Editing a minibinder against a DUF2591 protein

The target was a DUF2591 domain-containing protein from Burkholderiaceae.

Target sequence: MKVSELQGAQLDYWVGRAAGWHPTILGGRCMQGRETSHEWIEYEPWSPSTDWAIGGRVIERERISINLYGYGREWGAWTRGSCYETDAPDGTGATPLIAAMRAYVASKFGWKVES

Starting binder sequence: GPPTIEVSEDLKLVIVDTPKLEIVIRFDYPDGADPDKSDGVTIRVYRLTPRPFTEEQRAEAPRYIVAGFEAHKAAAHQ

All structures and changes in binding described here were predicted by computer, and none was measured.

Round 1 made the edit Phe53→Asn in a binder loop, where the phenylalanine had rested against the target's Ile41. The variant ranked far worse than its parent, the starting design, and could not be placed reliably on the target. A small polar amide was probably a poor substitute for a ring covering a hydrophobic side chain.

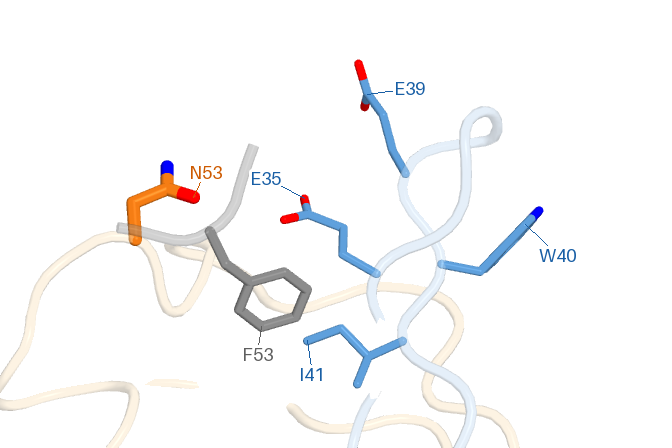
Phe53→Asn, with the old side chain in gray, the new one in orange, and target residues Glu35, Glu39, Trp40 and Ile41 in blue. Throughout, dashed lines are the polar contacts of just the one model drawn; the text goes by what most predictions agree on, which may be fewer bonds.

Round 2 combined Arg51→Phe in that loop with Phe69→Val in the binder's helix. Arg51 had only grazed the target's His38, while Phe69 lay against target Leu26. The pair was expected to hurt greatly, and the binding arrangement became uncertain. Valine may have been too short to cover Leu26, though neither edit was tested alone.

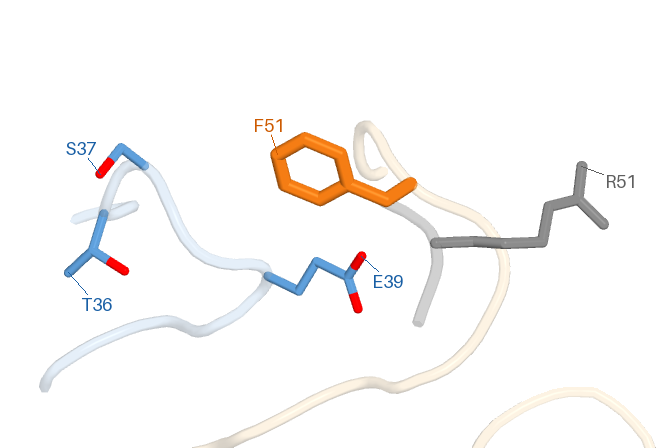
Arg51→Phe, with target residues Thr36, Ser37 and Glu39.

In round 3, Ile65→Arg and Val66→Asn changed neighboring helix positions. Ile65 had leaned on the target's Tyr43, and Val66 had brushed its Thr24, Ile25 and Leu26. Together the edits were computed to be highly unfavorable, leaving no dependable model of the complex. Burying charged or polar groups against this largely nonpolar patch was probably costly.

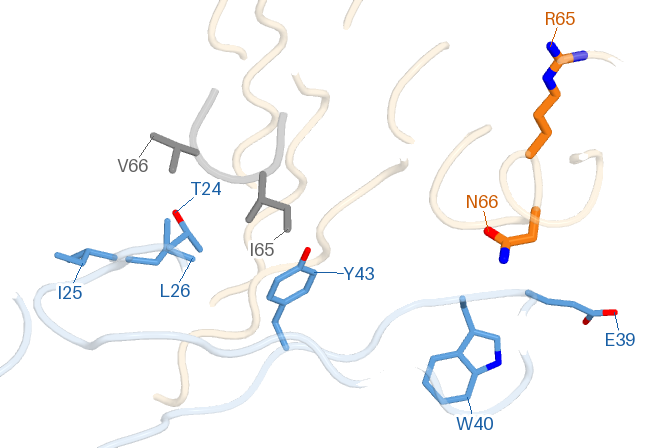
Ile65→Arg and Val66→Asn overlaid on the parent's pose, with target residues including Thr24, Leu26 and Tyr43.

Round 4 paired Ile43→Trp in the binder's fourth strand with Ala59→Asn in its helix. Ile43 had shared a backbone hydrogen bond with target Tyr43, and Ala59 had sat against target His22. This variant ranked far worse, with no clear placement. Tryptophan can offer the same backbone bond, so its bulk, the larger polar residue at 59, or both were likelier causes.

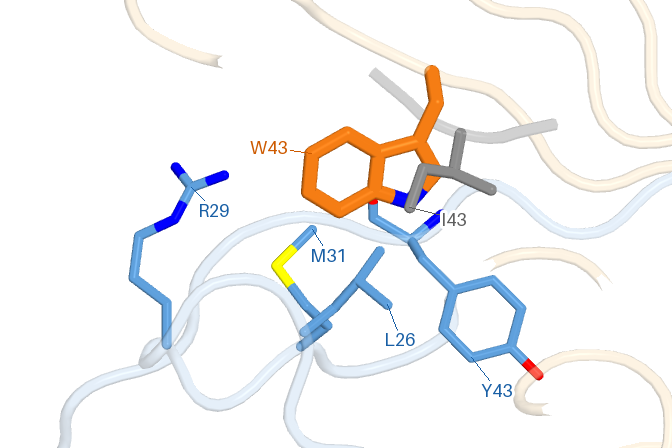
Ile43→Trp overlaid on the parent's pose, with target residues Leu26, Arg29, Met31 and Tyr43.

Arg58→Glu, in round 5, reversed the charge of a helix residue that had formed a salt bridge with the target's Glu35. The edit was expected to hurt badly. No trustworthy complex emerged, plausibly because an attraction had become a repulsion between carboxylates.

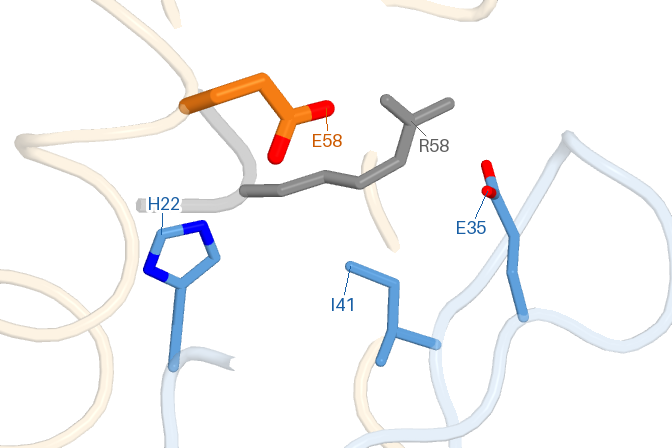
Arg58→Glu overlaid on the parent's pose, with target residues His22, Glu35 and Ile41.

Round 6 tried Pro62→His in the helix, where the proline had nestled against the target's His22 and Thr24. It ranked worse, so the starting design remained the parent. The new contacts could not be read with confidence, but histidine may have fitted poorly in a space suited to proline's compact ring.

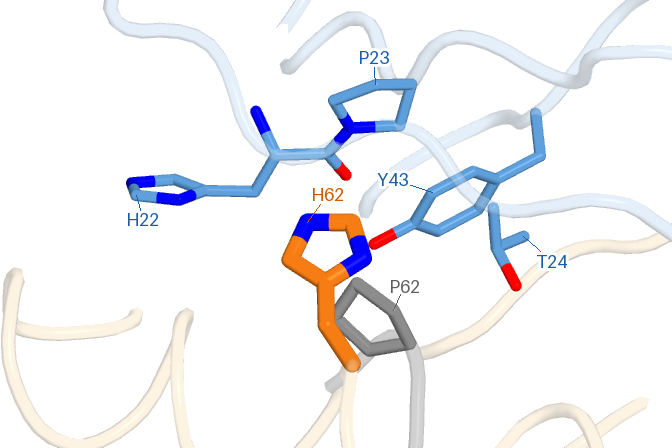
Pro62→His overlaid on the parent's pose, with target residues His22, Pro23, Thr24 and Tyr43.

Round 7 combined Ser38→Val in a loop with Ile65→Leu in the helix. Ser38 had skimmed the target's Gly27 and Arg29, and Ile65 had contacted its Tyr43. The pair was computed to be highly favorable, and this variant became the parent. Val38 now lay against target Leu26, Arg29 and Met31, while Leu65 reached Leu26 as well as Tyr43. Binder Val66 also settled onto target Thr24. Fuller hydrophobic coverage around Leu26 was the likely reason, although the credit could not be divided between the edits.

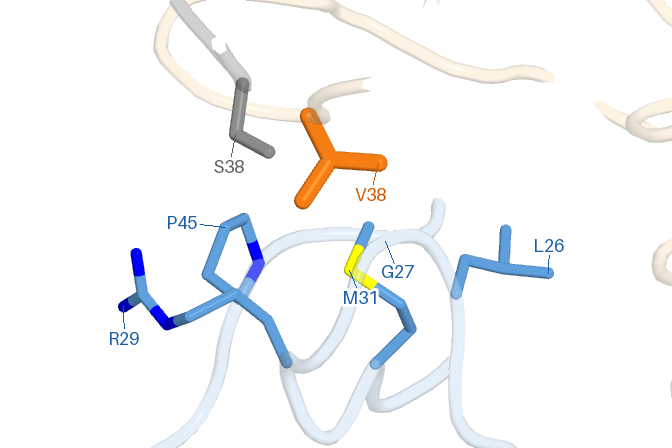
Ser38→Val, with target residues Leu26, Gly27, Arg29, Met31 and Pro45.

In round 8, Glu56→Ala altered a helix residue that had no lasting contact with the target. The variant ranked about level with the parent and was not kept. Alanine made no consistent contact either, suggesting that this side chain mattered little to the interface.

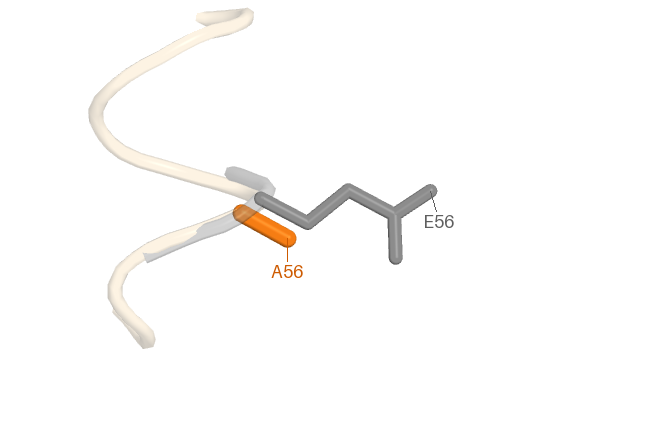
Glu56→Ala, with no target residue near enough to draw.

Round 9 tested Phe69→Gln, replacing the ring that lay on the target's Leu26. This was expected to hurt severely, and the binder's position became uncertain. Glutamine, flexible and polar, probably could not supply the broad nonpolar face that phenylalanine offered the leucine.

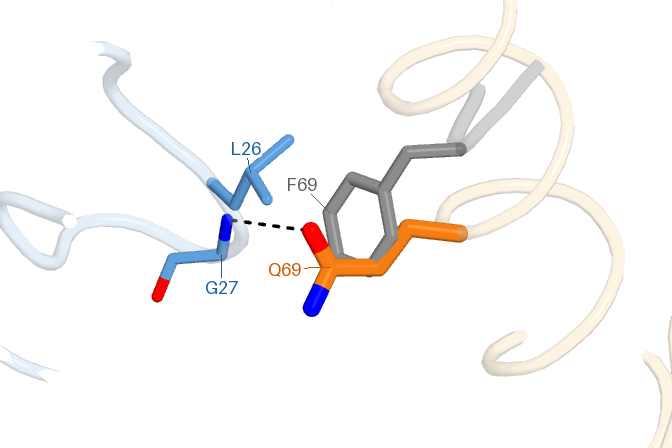
Phe69→Gln, with target residues Leu26 and Gly27.

Round 10 brought Arg44→Tyr in the fourth strand together with Pro62→Phe. Arg44 had lain along the target's Trp40, and Pro62 against its His22 and Thr24. The result ranked far worse and gave no reliable arrangement. Crowding at position 62 would agree with round 6, but losing the arginine could also have mattered.

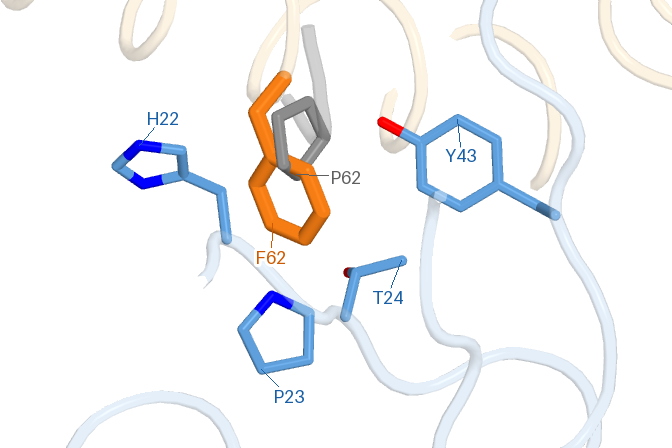
Pro62→Phe overlaid on the parent's pose, with target residues His22, Pro23, Thr24 and Tyr43.

The edit in round 11 was Ile43→Lys. In the parent, this isoleucine both pressed against target Tyr43 and joined it through a backbone hydrogen bond. The change was computed to be very unfavorable, with no credible placement. Lysine likely put a charge where the paired strands needed nonpolar packing.

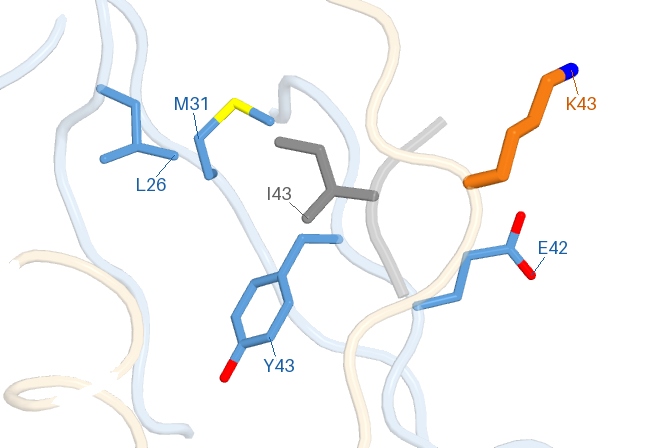
Ile43→Lys overlaid on the parent's pose, with target residues Leu26, Met31, Glu42 and Tyr43.

Round 12 made Thr42→Arg in the same strand, where threonine had touched the target's Glu42. The ranking was essentially unchanged, and the parent stayed. Arginine kept that contact and added a salt bridge to Glu42. The costs of shedding water and restraining a long side chain may have canceled the attraction.

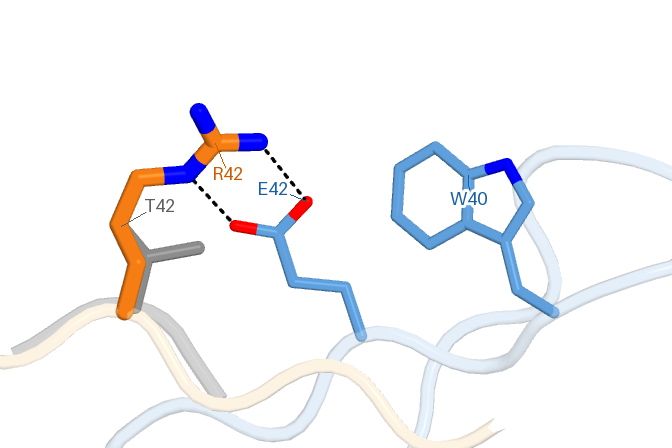
Thr42→Arg, with target residues Trp40 and Glu42.

In round 13, Gly32→Asp changed a loop position with no stable target contact. The edit was expected to help and was carried forward. Asp32 also made no stable contact, but elsewhere binder Phe53 gained packing with target Trp40, while binder Val66 lost its packing with target Thr24. These shifts did not clearly explain the gain; a less flexible loop was one possibility.

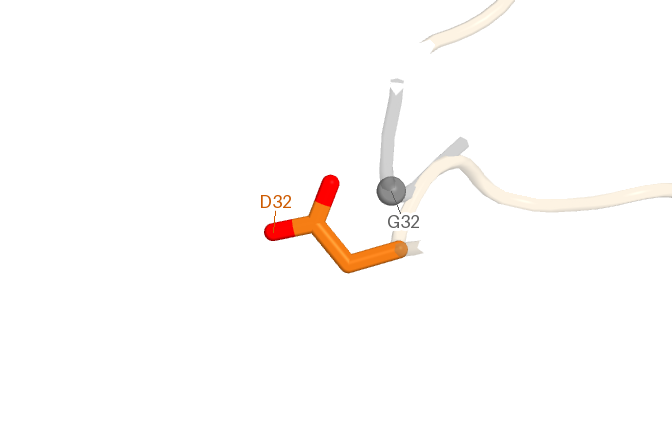
Gly32→Asp, with the old binder overlaid on the new pose and no target residue near enough to draw.

Round 14 joined Pro62→Gln with Leu65→Phe in the helix. Pro62 had met the target's His22 and Thr24, and Leu65 its Leu26 and Tyr43. The variant ranked far worse. Gln62 hydrogen-bonded to the His22 backbone and to Tyr43 while still touching Thr24, and Phe65 spanned Thr24, Leu26 and Tyr43. Binder Thr42 and Phe69 gained contact with target Glu42 and Gly27, respectively. However, binder Ile43 lost its packing with Tyr43, as did binder Ala59 with His22. The larger residues may have made their new contacts at the expense of the existing fit.

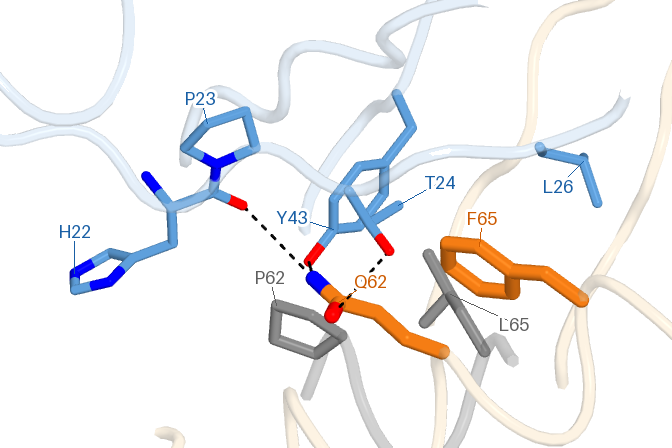
Pro62→Gln and Leu65→Phe, with target residues His22, Pro23, Thr24, Leu26 and Tyr43.

Phe69→Tyr, in round 15, added a hydroxyl to the ring resting on the target's Leu26. It was computed to be strongly unfavorable. Tyrosine still touched Leu26, while binder Val66 regained target Thr24 and binder Phe53 lost target Trp40. The contacts hardly explained so large a drop, though the hydroxyl may have been poorly accommodated beside a nonpolar surface.

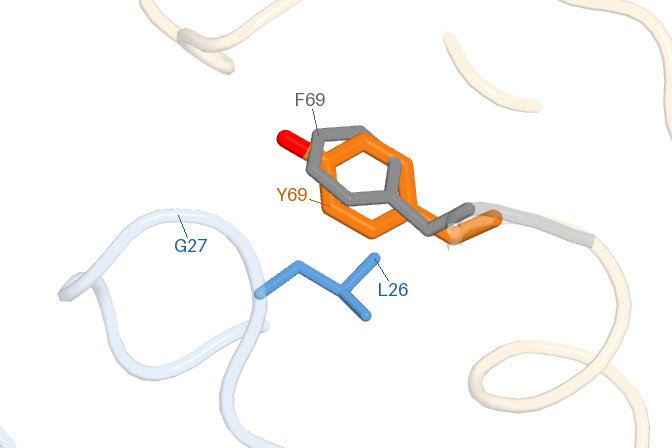
Phe69→Tyr, with target residues Leu26 and Gly27.

Round 16 tried Ile15→Thr in the binder's second strand, at a position without persistent target contact. It ranked better and was kept. Thr15 likewise stayed out of the interface, while binder Phe69 gained contact with target Gly27. The effect was presumably indirect, and the contacts left its cause unclear.

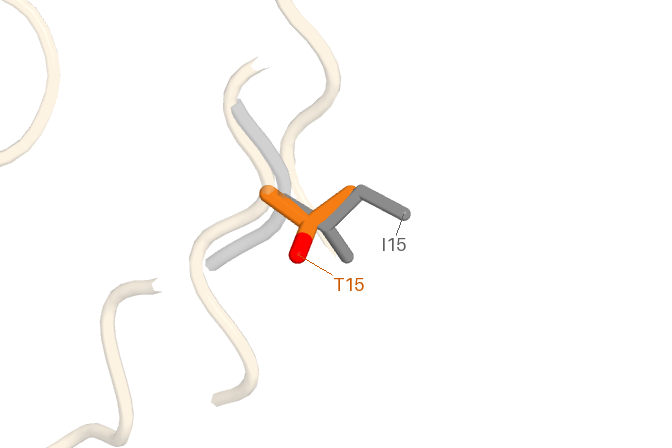
Ile15→Thr, with no target residue near enough to draw.

The best design overall carried Ile15→Thr, Gly32→Asp, Ser38→Val and Ile65→Leu. It ranked far better than the start, and its interface was predicted with confidence.

Final binder sequence: GPPTIEVSEDLKLVTVDTPKLEIVIRFDYPDDADPDKVDGVTIRVYRLTPRPFTEEQRAEAPRYLVAGFEAHKAAAHQ

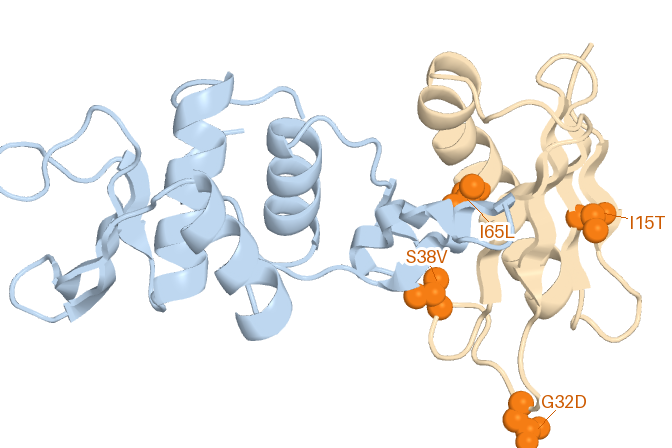
The final complex, with the target in pale blue, the binder in pale orange, and side chains that differ from the start as orange spheres.

The predictions favored a binder that paired with the target's strand, with backbone hydrogen bonds from binder Ile43 and Val45 to target Tyr43 and Ile41. Nonpolar side chains surrounded this pairing: binder Val38, Leu65 and Phe69 gathered around target Leu26, binder Tyr46 met target Trp40, and binder Phe53 covered Trp40 and Ile41. The binder's compact Ala59 and Pro62 fitted against target His22. Complementary charges completed the interface, linking binder Asp39, Arg44 and Arg58 to target Arg29, Glu42 and Glu35, respectively.

For this target, the predictions favored keeping phenylalanine at binder positions 53 and 69, medium-sized aliphatic residues at 38, 43 and 65, small residues at 59 and 62, and a positive charge at 58, although 38, 59 and 65 were edited only in pairs. They disfavored polar replacements at 53 or 69 (even tyrosine at 69), lysine at 43, added bulk at 62 and an acid at 58. Extra hydrogen bonds or salt bridges did not ensure better predicted binding, and the favored designs all preserved close nonpolar packing around the paired strands.